The starting design is a 118-residue nanobody modelled against a bacterial catalase peroxidase, where it lies across a patch of helices and neighbouring loops. All structures and outcomes here come from computation, and none has been measured in the lab.

Target sequence: MLIDRANLMKLTAPEMTVLLGGMRVINTNFDNSNKGVFTKTPGKLNNDFFVNLIDLKTEWVKSSESDNIFEGRDRVNGKVKWKGTSVDLVFGSNSQLRAISEVYASNDGKEAFATDFVAAWSKVMNNDRFDVA

Starting nanobody: EVQLVESGGGLVQPGGSLTLSCAASGFTFSSYDMAWYRQAPGKKRELVAGVLNPSFTAYMDSVKGRFTISRDNAKNSVYLQMNSLRAEDTAVYYCAAFKLGFGLFGYWGQGTLVTVSS

Backbone model:
Amino acid sequence: MLIDRANLMKLTAPEMTVLLGGMRVINTNFDNSNKGVFTKTPGKLNNDFFVNLIDLKTEWVKSSESDNIFEGRDRVNGKVKWKGTSVDLVFGSNSQLRAISEVYASNDGKEAFATDFVAAWSKVMNNDRFDVA
Amino acid sequence: EVQLVESGGGLVQPGGSLTLSCAASGFTFSSYDMAWYRQAPGKKRELVAGVLNPSFTAYMDSVKGRFTISRDNAKNSVYLQMNSLRAEDTAVYYCAAFKLGFGLFGYWGQGTLVTVSS
Repeated sequence: MLIDRANLMKLTAPEMTVLLGGMRVINTNFDNSNKGVFTKTPGKLNNDFFVNLIDLKTEWVKSSESDNIFEGRDRVNGKVKWKGTSVDLVFGSNSQLRAISEVYASNDGKEAFATDFVAAWSKVMNNDRFDVA
Repeated sequence: EVQLVESGGGLVQPGGSLTLSCAASGFTFSSYDMAWYRQAPGKKRELVAGVLNPSFTAYMDSVKGRFTISRDNAKNSVYLQMNSLRAEDTAVYYCAAFKLGFGLFGYWGQGTLVTVSS
């Protein structure tokens, strides 16, 4: 759904990445679930999605009950901290998207993330196809 | 039937203030993102501000610091407080409802005219 809309709106890979990461932490998920909500402060725009996705202390494992669901577990104690989808995890595994995620996870990327999210959101919201009723 | 009805437009002097209101009906208001757009004569409709569900707000650079979007889910309403108005803010202002994450088409109001002129 969101990725298909990004392609129709001619979003670049960085634009798609910030849009997904931002919408996840604002908690605007399609199914009203907490999947992909990699933050302890849902509703607040920040770079937590990227920080927590690529955290080296987190092991991502496929859930035994669904092909598309992954659990982010603490490597030391095994506790499940996060649930994500295959779409979320591609931002941590695909080489291009991972590189973008690492930029936005950095301290230097924090302000750029917020600025770039608003820009990407604005681009989507000003798309001619989107504003036709 | 979905309705979005804007009100509060009018003639105002430069530097003045105006509050636009948009009353919504016919859909589950609290589950939608809301936005204000404007269209000046001879120009394309442009985004002004949005409030993403649950409460995140964003503004275009041209209005940031001067305009404030807010919503009241109990009243099914969204508002645009416009301060320090300039002639360039003259436009028809439209209220819109979206569910961006679901890929749904938005709903639009009929618009309310704001004229900033001495």

Residues are numbered sequentially along each chain, not by an antibody scheme. The binder's framework does much of the work: Tyr37 and Leu47 rest on target Met125, while Leu47 joins Leu52 and Ala58 of CDR2 around target Trp121. Nearby, binder Phe56 covers target Ile26, Leu45 and Phe117. From CDR3, Phe98 reaches target Met125 and Phe130, and Leu100 meets target Met23.

## Design 1: positions 50 and 105

After replacing Gly50 with Ser and Phe105 with Leu, predicted binding is reduced. Gly50 only grazes target Trp121, and Phe105 has no stable partner. A side chain at 50 may crowd the tryptophan, but this design has no reliable pose to confirm that.

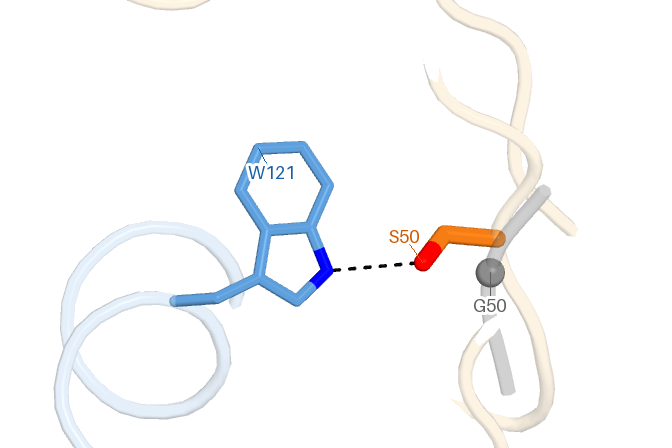
Gly50 to Ser beside target Trp121, with the old residue in gray, the new in orange and the target in blue. Dashes in these pictures mark polar contacts in a single prediction; only those that persist from model to model count as bonds in the text.

## Design 2: positions 50 and 56

Relative to the start, Gly50 to Asp with Phe56 to Leu greatly weakens the modelled association. The new binder cannot be placed with confidence. Plausibly, a charge is unwelcome beside target Trp121, and leucine covers less of the hydrophobic patch that the Phe56 ring occupies.

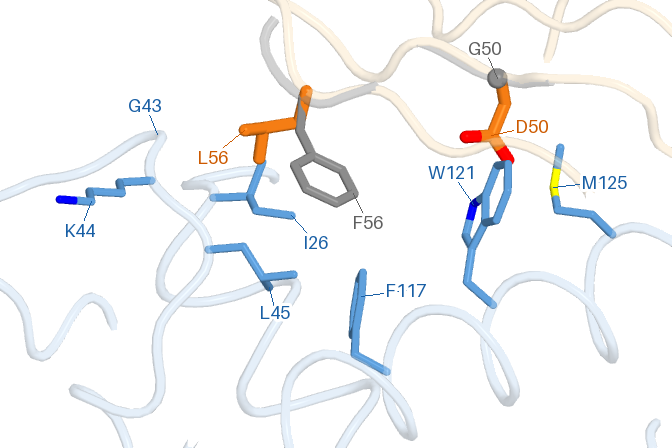
Phe56 to Leu and Gly50 to Asp, laid onto the earlier pose, near target Ile26, Leu45, Phe117 and Trp121.

## Design 3: positions 54 and 56

For Pro54 to Trp with Phe56 to Val, the prediction is that binding is sharply down. Pro54 sits against target Ile26 and Gly43. Tryptophan may be too bulky there, and valine too short to stand in for Phe56, though no dependable pose emerges.

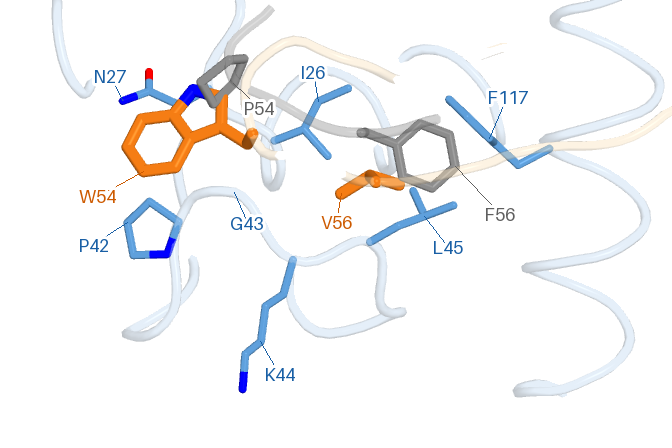
Phe56 to Val and Pro54 to Trp near target Ile26, Gly43, Leu45 and Phe117.

## Design 4: positions 53 and 54

With Asn53 to Gly and Pro54 to Arg, the predicted affinity moves upward. Position 53 skims target Ile26 and Thr28 as before, while Arg54 gives up proline's packing and finds no lasting partner. The contacts don't explain the gain, although a more flexible CDR2 might. Both replacements are kept, making this the best design so far.

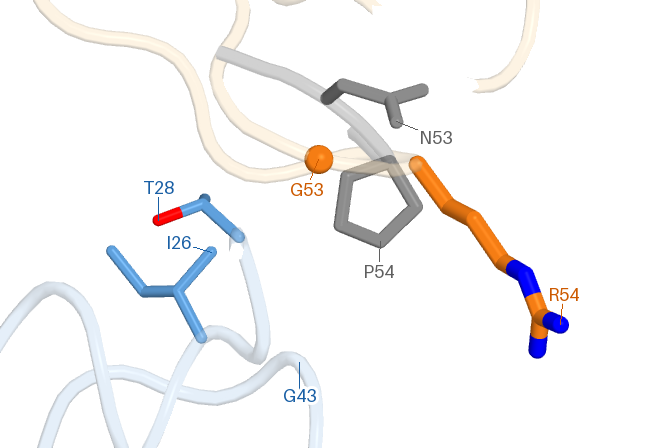
Asn53 to Gly and Pro54 to Arg beside target Ile26, Thr28 and Gly43.

## Design 5: positions 58 and 102

Binding after Ala58 to Met and Phe102 to Trp is expected to be much reduced. Met58 keeps target Trp121 and adds Val118, while Trp102 keeps target Phe30 but loses Met1. Either larger side chain could be an awkward fit, and the pair doesn't tell us which.

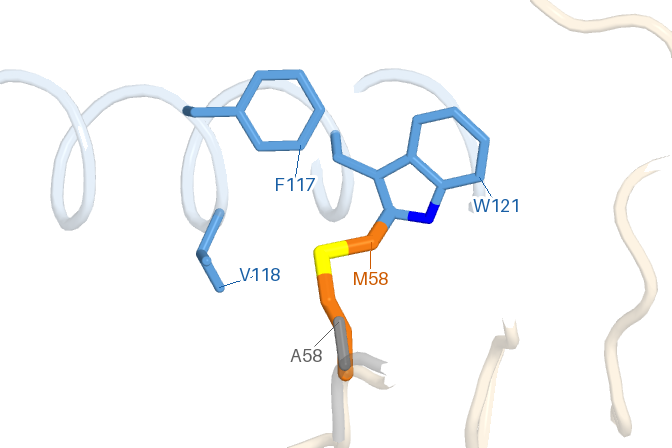
Ala58 to Met near target Phe117, Val118 and Trp121.

## Design 6: positions 33 and 53

Against the best design so far, Asp33 to Asn with Gly53 to Ala weakens the computed association. Ala53 now presses on target Thr28, and position 33 loses its own hold on that residue. A salt bridge from binder Lys44 to target Asp128 also disappears. The added methyl may be nudging CDR1 away.

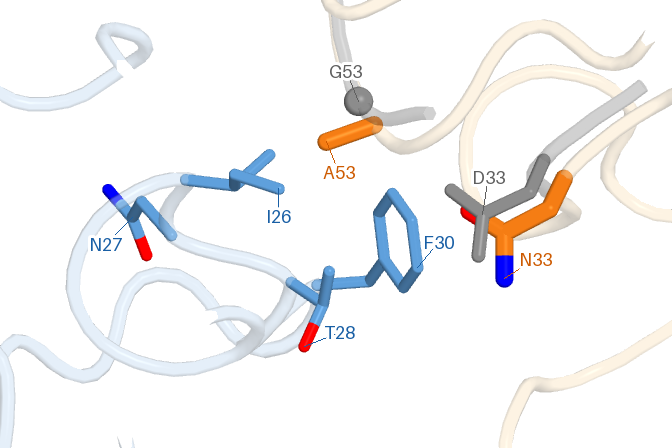
Gly53 to Ala and Asp33 to Asn around target Ile26, Thr28 and Phe30.

## Design 7: positions 33 and 101

The call for Asp33 to Asn with Gly101 to Asp is that predicted binding is up. With Gly53 in place, Asn33 stays on target Thr28, and Asp101 just brushes target Phe30. The binder shifts, bringing its Leu47 onto target Ser122, Leu100 onto target Leu19 and Phe102 onto target Arg5. This reseating may be the benefit, and both replacements carry forward.

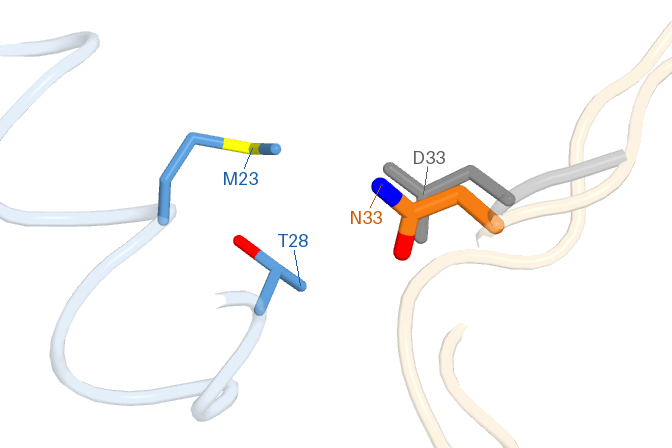
Asp33 to Asn with target Met23 and Thr28.

## Design 8: positions 99 and 106

Under Lys99 to Leu and Gly106 to Phe, the modelled affinity hardly moves. Leucine still leans on target Phe30 but cannot make lysine's hydrogen bond to its backbone. Phe106 gains target Met125, while binder Leu100 lets go of target Leu19 and Val124. Gains and losses seem to cancel, and neither replacement is kept.

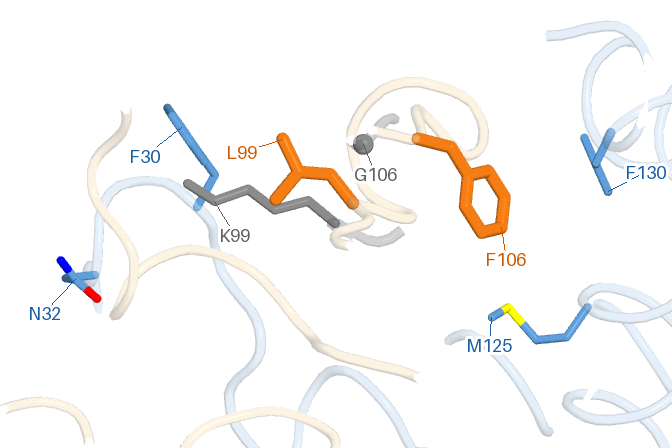
Gly106 to Phe and Lys99 to Leu with target Phe30, Asn32, Met125 and Phe130.

## Design 9: positions 54 and 106

After Arg54 to Glu and Gly106 to His, predicted binding is improved. Neither old residue has a steady contact. Glu54 makes a backbone-to-backbone hydrogen bond with target Gly43, so loop shape may matter more than charge, and His106 lightly touches target Met125 and Phe130.

Binder Asn33 also gains a hydrogen bond to target Thr28, and binder Phe56 trades target Ile26 for Phe117 and Val118. This becomes the best design so far.

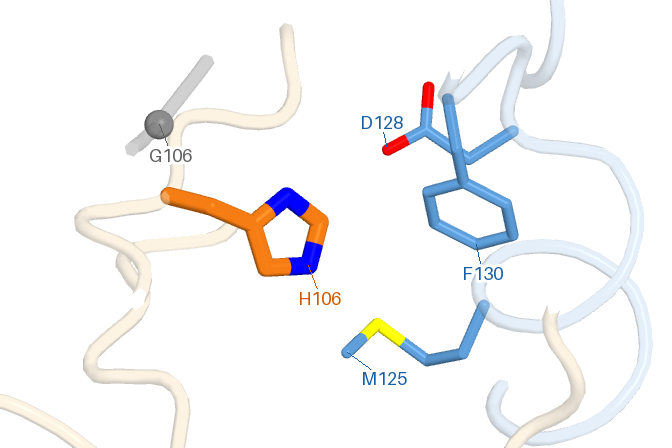
Gly106 to His near target Met125, Asp128 and Phe130.

## Design 10: positions 56 and 99

Compared with the best design so far, Phe56 to Tyr with Lys99 to Phe weakens the predicted association. Tyr56 leaves target Phe117 and Val118 for Ile26, perhaps because its hydroxyl suits that greasy spot poorly. Phe99 lies along the target loop but cannot supply the hydrogen bonds that Lys99 now makes to target Asn29 and Asn32.

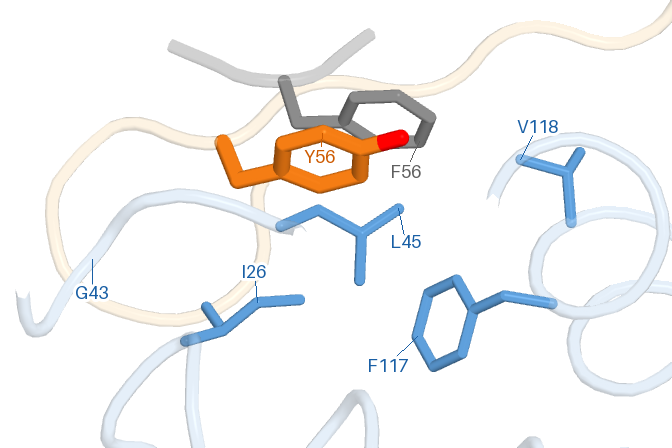
Phe56 to Tyr among target Ile26, Leu45, Phe117 and Val118.

## Design 11: positions 50 and 53

For Gly50 to Ser with Gly53 to Phe, computed binding is far down. Ser50 hydrogen-bonds to target Trp121, and Phe53 settles on target Ile26 and Gly43. But the pose shifts, pulling binder Leu47 off target Trp121 and breaking the bond from binder Asn33 to target Thr28. The new contacts seem to cost more than they bring.

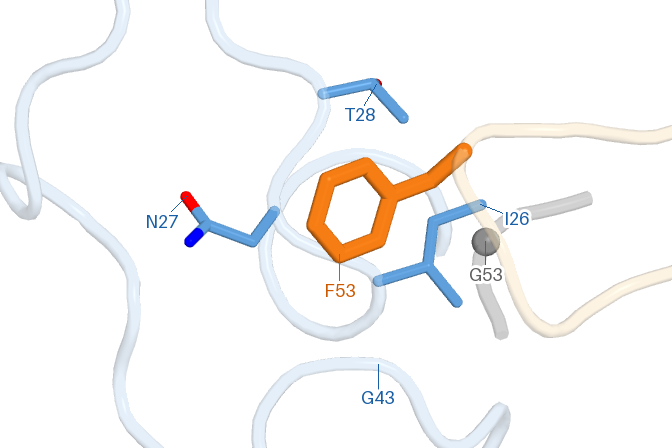
Gly53 to Phe beside target Ile26, Thr28 and Gly43.

## Design 12: positions 101 and 105

With Asp101 to Ile and Phe105 to Leu, the expected affinity falls steeply. In the best design so far, Asp101 forms a salt bridge with target Arg24 and a hydrogen bond to the backbone of target Phe30. Isoleucine offers only packing, on target Met23 and Phe30. Leu105 loses the old ring's contact with target Phe30, and the binder shifts. The lost polar anchoring is a likely contributor.

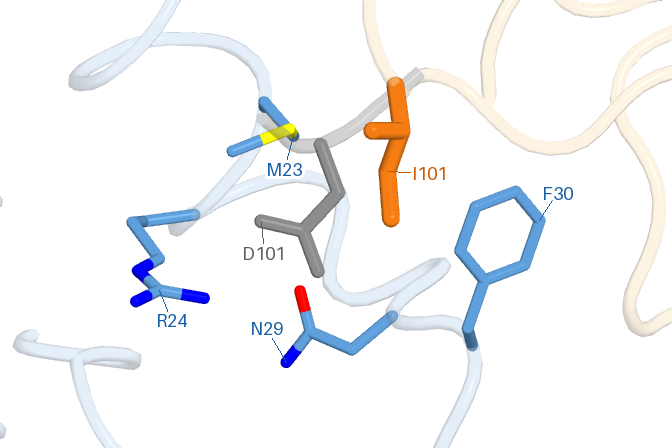
Asp101 to Ile with target Met23, Arg24, Asn29 and Phe30.

## Design 13: positions 100 and 103

Modelled binding after Leu100 to Met and Gly103 to Thr is greatly reduced. Met100 leaves target Leu19 and Val124 for Leu20 and Arg24, and adds a backbone hydrogen bond to target Thr28. Thr103, like glycine, makes only glancing contact. Binder Asp101 loses its salt bridge and Phe102 changes partners, which suggests an unfavorable rearrangement of CDR3.

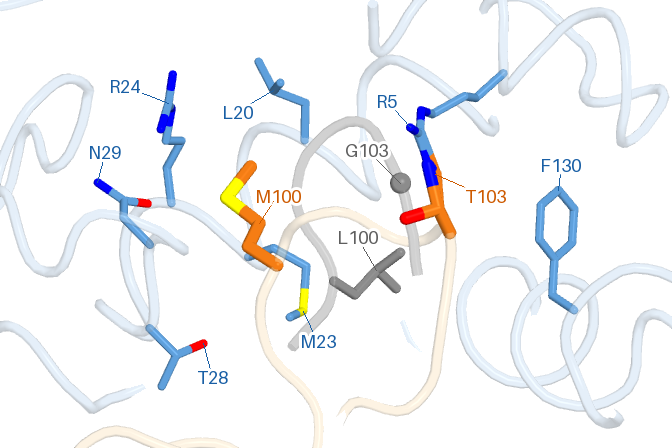
Leu100 to Met and Gly103 to Thr near target Arg5, Leu20, Met23, Arg24 and Thr28.

## Design 14: positions 101 and 102

Relative to the best design so far, Asp101 to Pro with Phe102 to Tyr severely weakens the predicted association. Proline has no charge to pair with target Arg24 and scarcely reaches target Met23. In a shifted pose, Tyr102 moves from target Leu20 and Val87 to Leu2, Leu19, Val124 and Phe130, and the backbone hydrogen bond to target Arg5 goes. CDR3 again appears to lose its anchors.

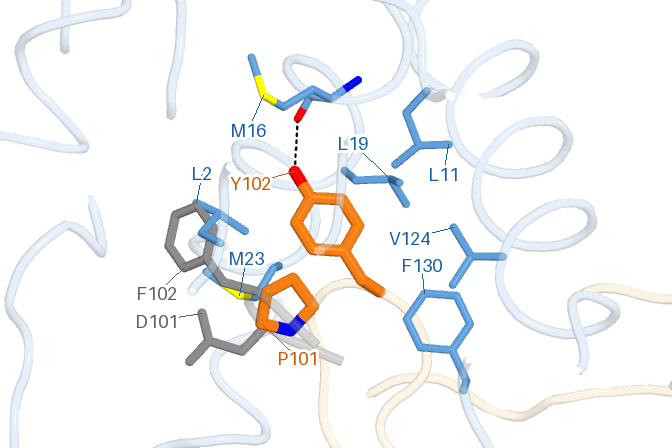
Phe102 to Tyr and Asp101 to Pro, with the old binder laid onto the new pose, near target Leu2, Leu19, Met23, Val124 and Phe130.

## Design 15: positions 54 and 105

The call for Glu54 to Gln with Phe105 to Tyr is that predicted binding is down. Gln54 lacks the backbone bond to target Gly43, Tyr105 comes off target Phe30, and binder Phe56 slips from target Phe117 and Val118. Even conservative replacements can apparently unsettle their neighbours.

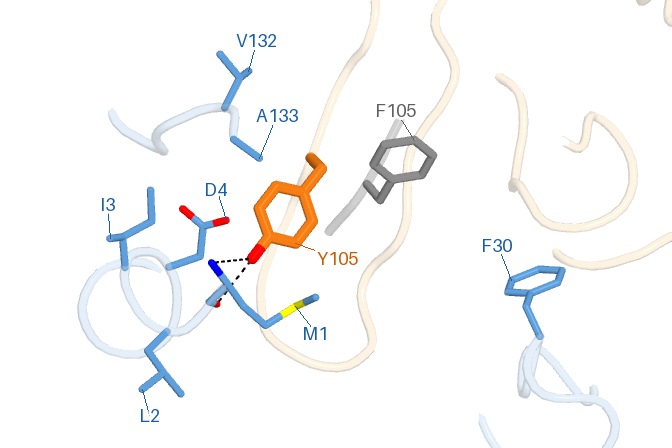
Phe105 to Tyr with target Met1 through Asp4, Phe30, Val132 and Ala133.

## The best design and what the target wants

Design 9 ranks highest, with a confidently modelled interface and far better predicted binding than the start. It carries Asp33 to Asn, Asn53 to Gly, Pro54 to Glu, Gly101 to Asp and Gly106 to His.

Final sequence: EVQLVESGGGLVQPGGSLTLSCAASGFTFSSYNMAWYRQAPGKKRELVAGVLGESFTAYMDSVKGRFTISRDNAKNSVYLQMNSLRAEDTAVYYCAAFKLDFGLFHYWGQGTLVTVSS

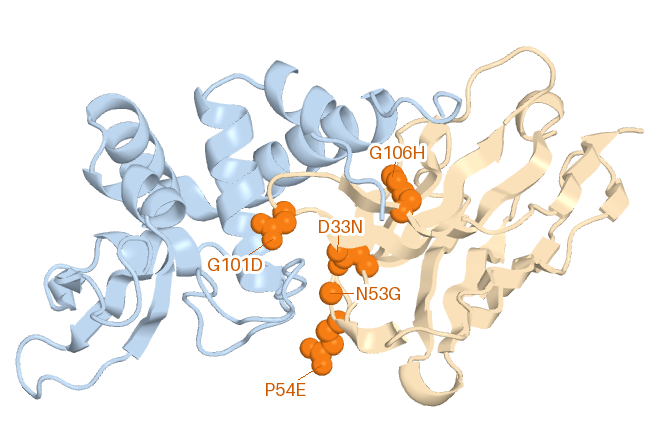
The whole final complex, with the target in pale blue, the binder in pale orange and side chains that differ from the start as orange spheres.

The predictions favor a hydrophobic face over target Phe117, Val118, Trp121 and Met125, supplied by binder Leu47, Leu52, Phe56, Ala58 and Phe98, with Tyr37 adding a hydrogen bond. In CDR3, they favor leucine at 100 and phenylalanine at 102 and 105.

Around that packing, they favor well-placed polar groups: Asp101 for target Arg24, Asn33 for target Thr28, Lys99 for target Asn29 and Asn32, and Glu54 with its backbone on target Gly43.

Because every design changes two positions, preferences at single sites remain inferences. Still, the predictions argue for keeping glycine at binder positions 50 and 53, and against adding bulk at 58, removing the charge at 101, or exchanging the phenylalanines at 56, 102 and 105, even for tyrosine.